Scientist: The target is 30S ribosomal protein S1 from unclassified Bacteroidota, possibly just one domain of it.

Target sequence: MSKLTDAQKRYIEKLQPGQRATGVVKSFQDFGAFVSIGLISGLLHNKNIRWGRVEHPEHHLRLGQKIEIIILEVDKQNHRVSFGLKQLHQDPWEKFSLRHNSGDIISGTVLFKKPFGLIIQIVSGIEALLHVSELPEYNQSPNAIDHYHVDETYELKILELDKESKKLKVGFS

Starting minibinder: QSLEELFDIFEEAVEYVSDNGDEEGREELREIYEEYILPAERNNPEYIDEGIEELEEFFEREEERYRRAYNAWYENQ

Colleague: All structures and outcomes here come from computational prediction, and none is measured.

Scientist: The first trial is V14D, in the binder's first helix. What happens?

Colleague: It is predicted to improve binding greatly. Val14 only rests against the target's Phe116. Asp14 keeps that contact, lies against the target's Lys114, and forms salt bridges with Lys114 and Arg53. The binder's Phe7 also settles onto Phe116. A carboxylate seems well suited to this positively charged patch, and the variant becomes the working design.

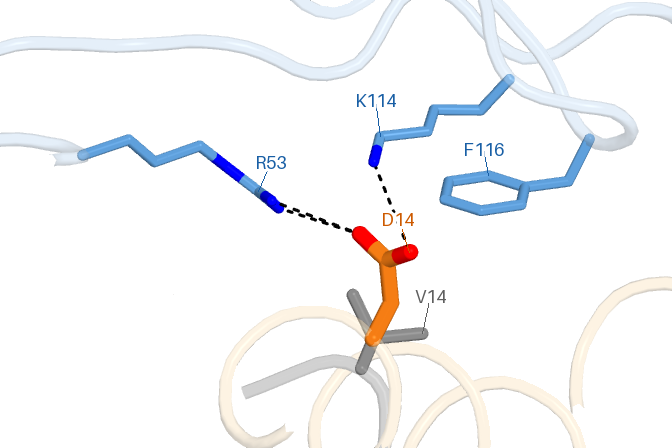
V14D beside the target's Arg53, Lys114 and Phe116, with the old side chain gray, the new one orange and target residues blue. Throughout, dashed lines are the polar contacts of just the one model drawn; the discussion ignores those that don't recur across predictions.

Scientist: What about D14L at the same position?

Colleague: The modelled interface deteriorates sharply. Leucine cannot form salt bridges, and it finds no lasting contact with the target, even with Phe116. Asp14 stays.

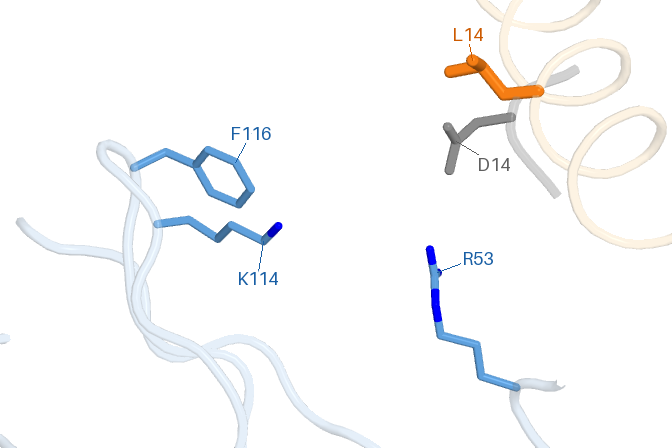
D14L with the target's Arg53, Lys114 and Phe116.

Scientist: How does E11R+E41H+Y70F fare?

Colleague: The combination is computed to be unfavorable and is dropped. In the first helix, Glu11 has a salt bridge to the target's Lys167, whereas Arg11 lies on Phe116 and Leu129 and brings positive charge near Lys169. In the second helix, the hydrogen bond from position 41 shifts from the target's His131 to Tyr138. In the third, Phe70 keeps the tyrosine's packing. The charge reversal is a plausible culprit, but it is not tested alone.

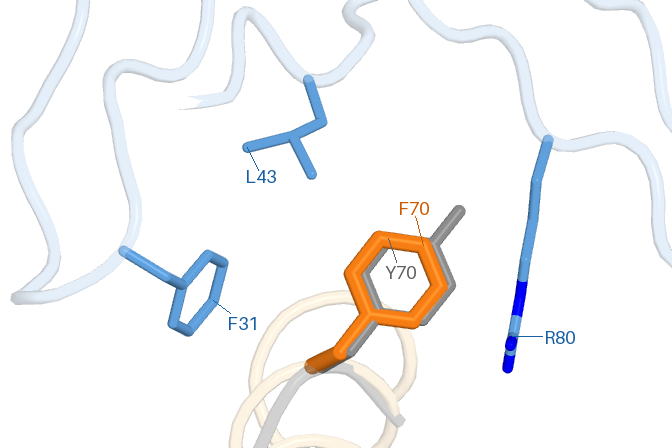
Y70F with the target's Phe31, Leu43 and Arg80.

Scientist: And Y66H, in the third helix?

Colleague: Predicted binding is essentially unchanged. Tyr66 sits against the target's Phe31 and His45, while histidine keeps the Phe31 contact and hydrogen-bonds to His45. The exchange looks even, so the working design retains tyrosine.

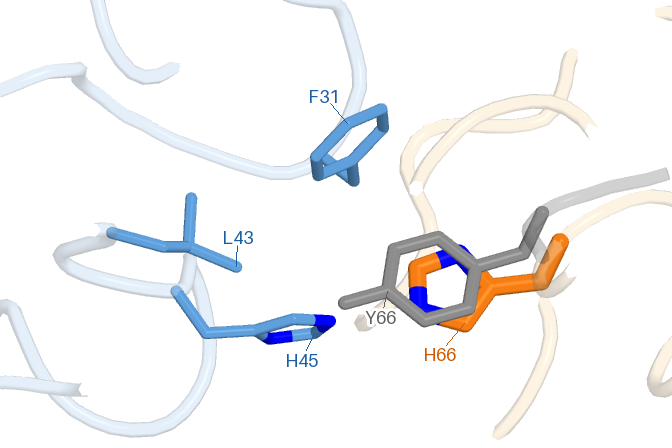
Y66H with the target's Phe31, Leu43 and His45.

Scientist: Next comes F10W+E75Y+N76H.

Colleague: That is predicted to impair binding severely, and it is set aside. Trp10, in the first helix, meets the target's Phe116 as Phe10 does. Positions 75 and 76, near the binder's end, only graze the target before and after, though the binder's Tyr74 loses its contact with Phe34. These small differences do not explain so large a decline.

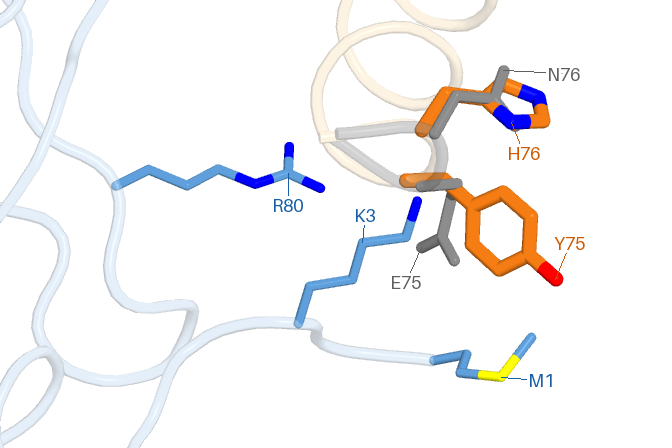
E75Y and N76H with the target's Met1, Lys3 and Arg80.

Scientist: What does W73V do in the third helix?

Colleague: It is computed to be about neutral. Trp73 covers the target's Gln29 and Phe34, and valine reaches both, as well as Phe31. The large ring appears dispensable, but with nothing gained, Trp73 remains.

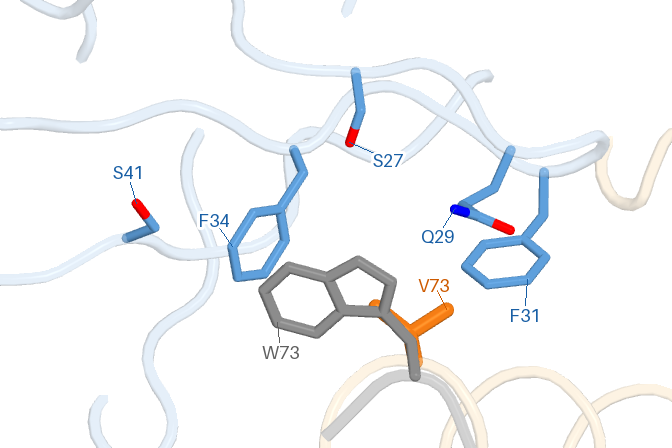
W73V with the target's Ser27, Gln29, Phe31, Phe34 and Ser41.

Scientist: Back in the first helix, what about F7R?

Colleague: The modelled interface improves. Phe7 lies against the target's Phe116, Leu129 and His131, and arginine keeps only His131. However, the binder's Asp8 gains a salt bridge to Lys169 and its Glu11 settles on Leu129, although its Glu4 approaches the like-charged Glu160 of the target. The benefit may come from these neighbors repositioning. Arg7 joins the working design.

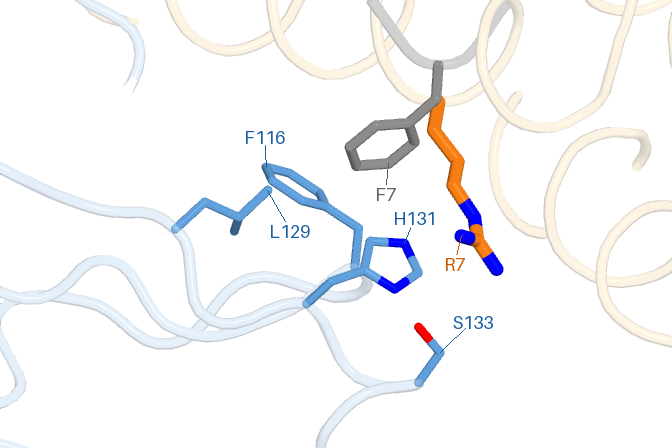
F7R with the target's Phe116, Leu129, His131 and Ser133.

Scientist: And Y74F, in the third helix?

Colleague: It makes no real difference to predicted binding. Either ring rests on the target's Phe34 and Arg80, so the hydroxyl seems to add little. The binder's Tyr70 slips off Phe31 without evident cost. Tyr74 is kept.

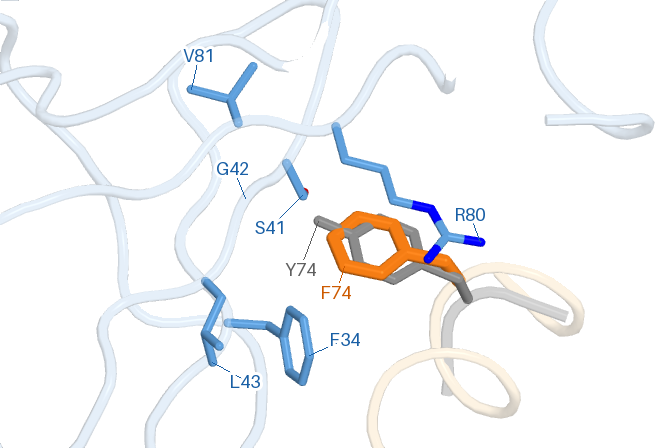
Y74F with the target's Phe34, Ser41, Gly42, Leu43, Arg80 and Val81.

Scientist: How does D14Q compare with the working design?

Colleague: It is computed to be strongly unfavorable. Glutamine is polar but uncharged, so the salt bridges to the target's Arg53 and Lys114 disappear, and it merely brushes Phe116. The binder's Arg7 and Asp8 lose their partners too, although its Glu11 pairs with Lys167. Since valine, leucine and glutamine all fall well short, negative charge is probably what counts, and Asp14 stays.

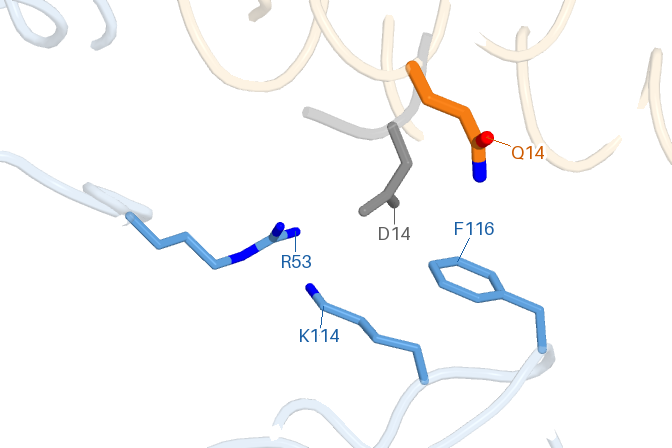
D14Q with the target's Arg53, Lys114 and Phe116.

Scientist: What happens with W73I?

Colleague: The modelled interface holds about level. Like valine, isoleucine contacts the target's Gln29, Phe31 and Phe34. The binder's Gln77 picks up Phe34, while its Tyr70 lets go of Phe31 and Arg80. Position 73 seems to accept hydrophobic side chains of quite different sizes. Tryptophan remains.

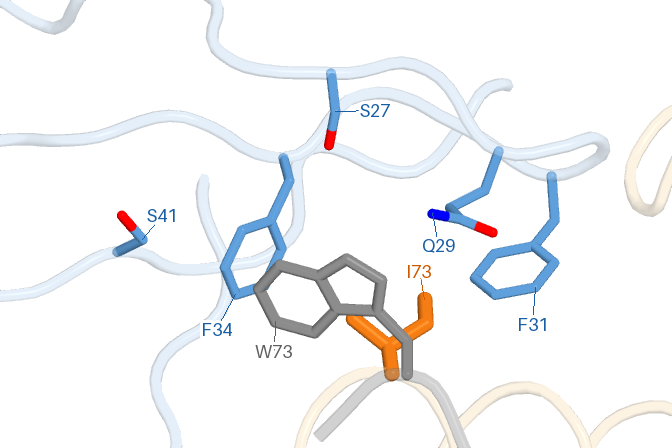
W73I with the target's Ser27, Gln29, Phe31, Phe34 and Ser41.

Scientist: Now D22S+Y74F+E75N.

Colleague: Together they are computed to be roughly neutral and are not carried forward. In the loop after the first helix, Asp22 has no stable partner, and serine just skims the target's Asp30. Phe74 contacts Leu43 and Arg80 instead of Phe34 and Arg80. Asn75 hydrogen-bonds to Arg80, where Glu75 only grazes Lys3. Meanwhile the binder's Ser18 loses hydrogen bonds to Arg53 and Glu55, so gains and losses may cancel.

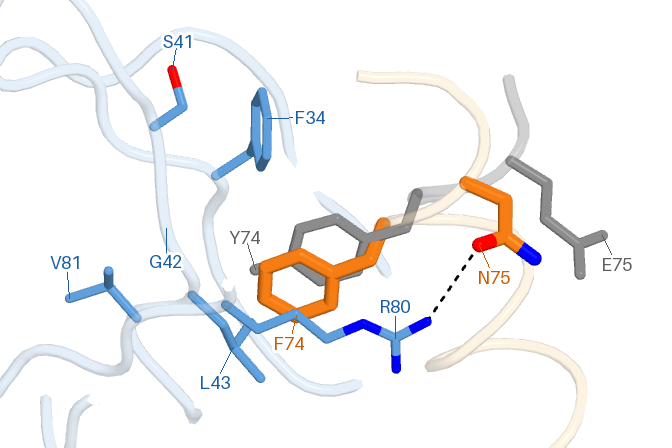
Y74F and E75N with the target's Phe34, Ser41, Gly42, Leu43, Arg80 and Val81.

Scientist: What about Y33R, in the second helix?

Colleague: It is predicted to impair binding. Tyr33 lies against the target's Pro115 and Phe116 and hydrogen-bonds to the Pro115 backbone. Arginine preserves the Pro115 interactions but loses Phe116, which suggests the aromatic ring is useful. Farther away, the binder's Ala69 and Tyr70 come off Phe31. Tyr33 is retained.

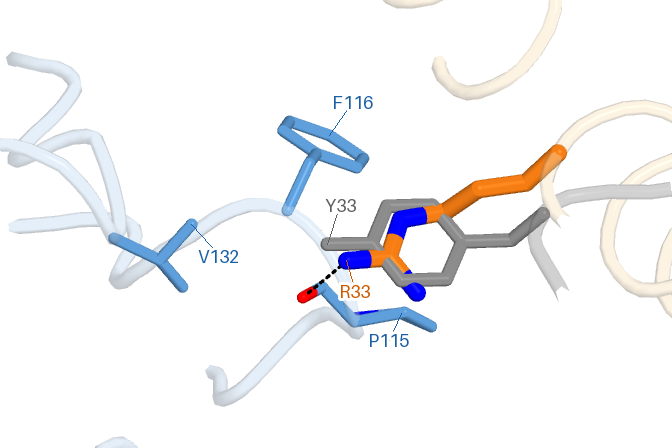
Y33R with the target's Pro115, Phe116 and Val132.

Scientist: And D8Q+E11D+Y33F?

Colleague: The modelled interface deteriorates, so the working design stands. Gln8 and the shorter Asp11 give up the salt bridges that Asp8 and Glu11 make with the target's Lys169, and Asp11 no longer packs against Phe116 and Leu129. Phe33 keeps the ring contacts but lacks the hydroxyl that bonds to Pro115. Any of these losses could contribute.

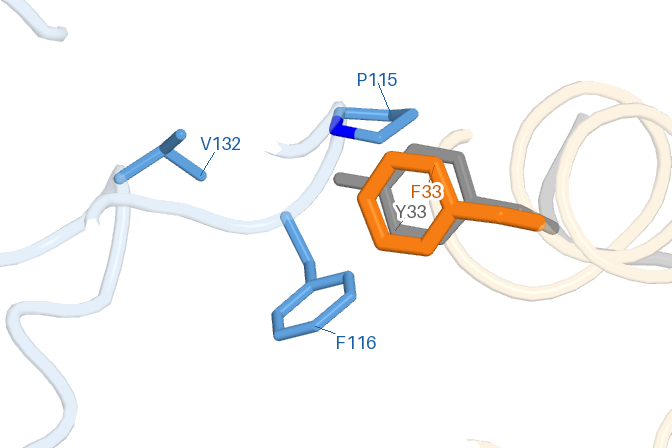
Y33F with the target's Pro115, Phe116 and Val132.

Scientist: What does Y70G do?

Colleague: It is computed to be highly unfavorable. Tyr70 spans the target's Phe31, Leu43 and Arg80, while glycine hardly reaches even Phe31. The binder's Ser18 and Asp19 also lose contacts. Removing the ring probably leaves a gap, and glycine may loosen the helix as well. Tyr70 stays.

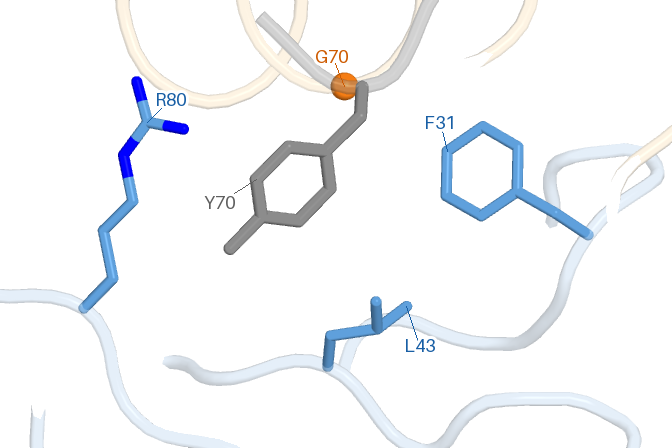
Y70G with the target's Phe31, Leu43 and Arg80.

Scientist: How about D22S+N71D+Q77N?

Colleague: This set is predicted to improve binding and is adopted. In the third helix, Asn71's hydrogen bond to the target's Arg80 becomes a salt bridge from Asp71. Ser22 again skims Asp30, and the terminal Asn77 loses glutamine's faint contact with Lys3. The binder's Tyr70 gains Phe34, while its Ser18 loses hydrogen bonds. The new charge pair is an appealing explanation, but no trial isolates it.

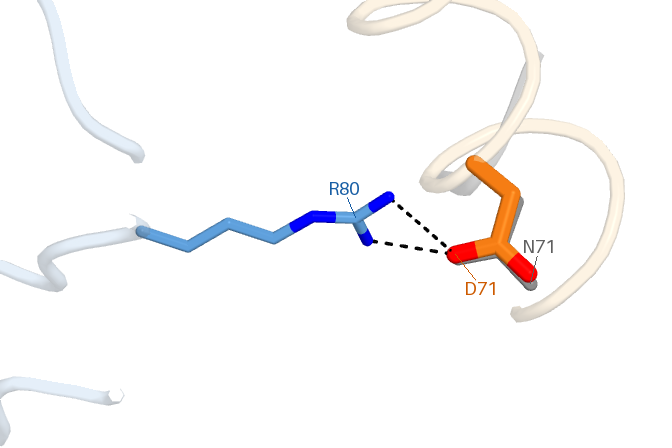
N71D with the target's Arg80.

Scientist: Which design is best overall?

Colleague: The one carrying F7R+V14D+D22S+N71D+Q77N. Its interface is modelled with confidence, and its predicted binding is far better than the starting design's.

Final sequence: QSLEELRDIFEEADEYVSDNGSEEGREELREIYEEYILPAERNNPEYIDEGIEELEEFFEREEERYRRAYDAWYENN

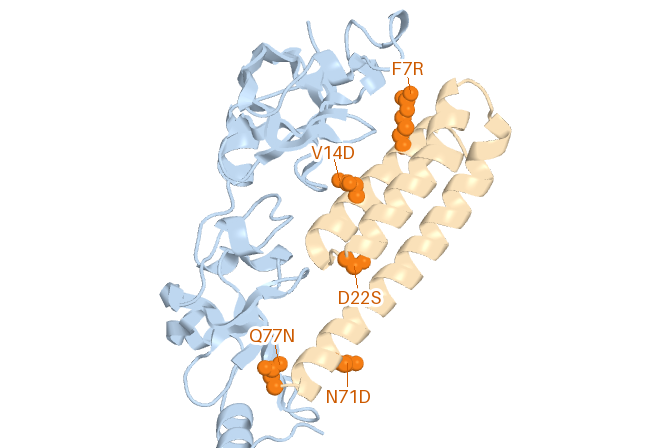
The final complex, with the target pale blue, the binder pale orange and side chains that differ from the start as orange spheres.

Scientist: So what does this target want from a binder?

Colleague: The predictions favor acidic side chains facing its basic residues, alongside aromatic packing. The clearest case is the binder's Asp14, paired with the target's Arg53 and Lys114. The binder's Asp8 and Glu11 against Lys169, and its Asp71 against Arg80, fit the pattern, though they are only tested in combinations. At binder position 7, arginine is favored over phenylalanine.

The binder's Phe10 and Tyr33 cover the target's Phe116, while its Tyr70 sits on the patch around Phe31, Phe34 and Leu43. There is more freedom nearby: binder position 66 tolerates histidine, 73 valine or isoleucine, and 74 phenylalanine. The predictions argue against an uncharged residue at 14, arginine at 33 and glycine at 70, and, less certainly, against reversing or shortening the acid at 11.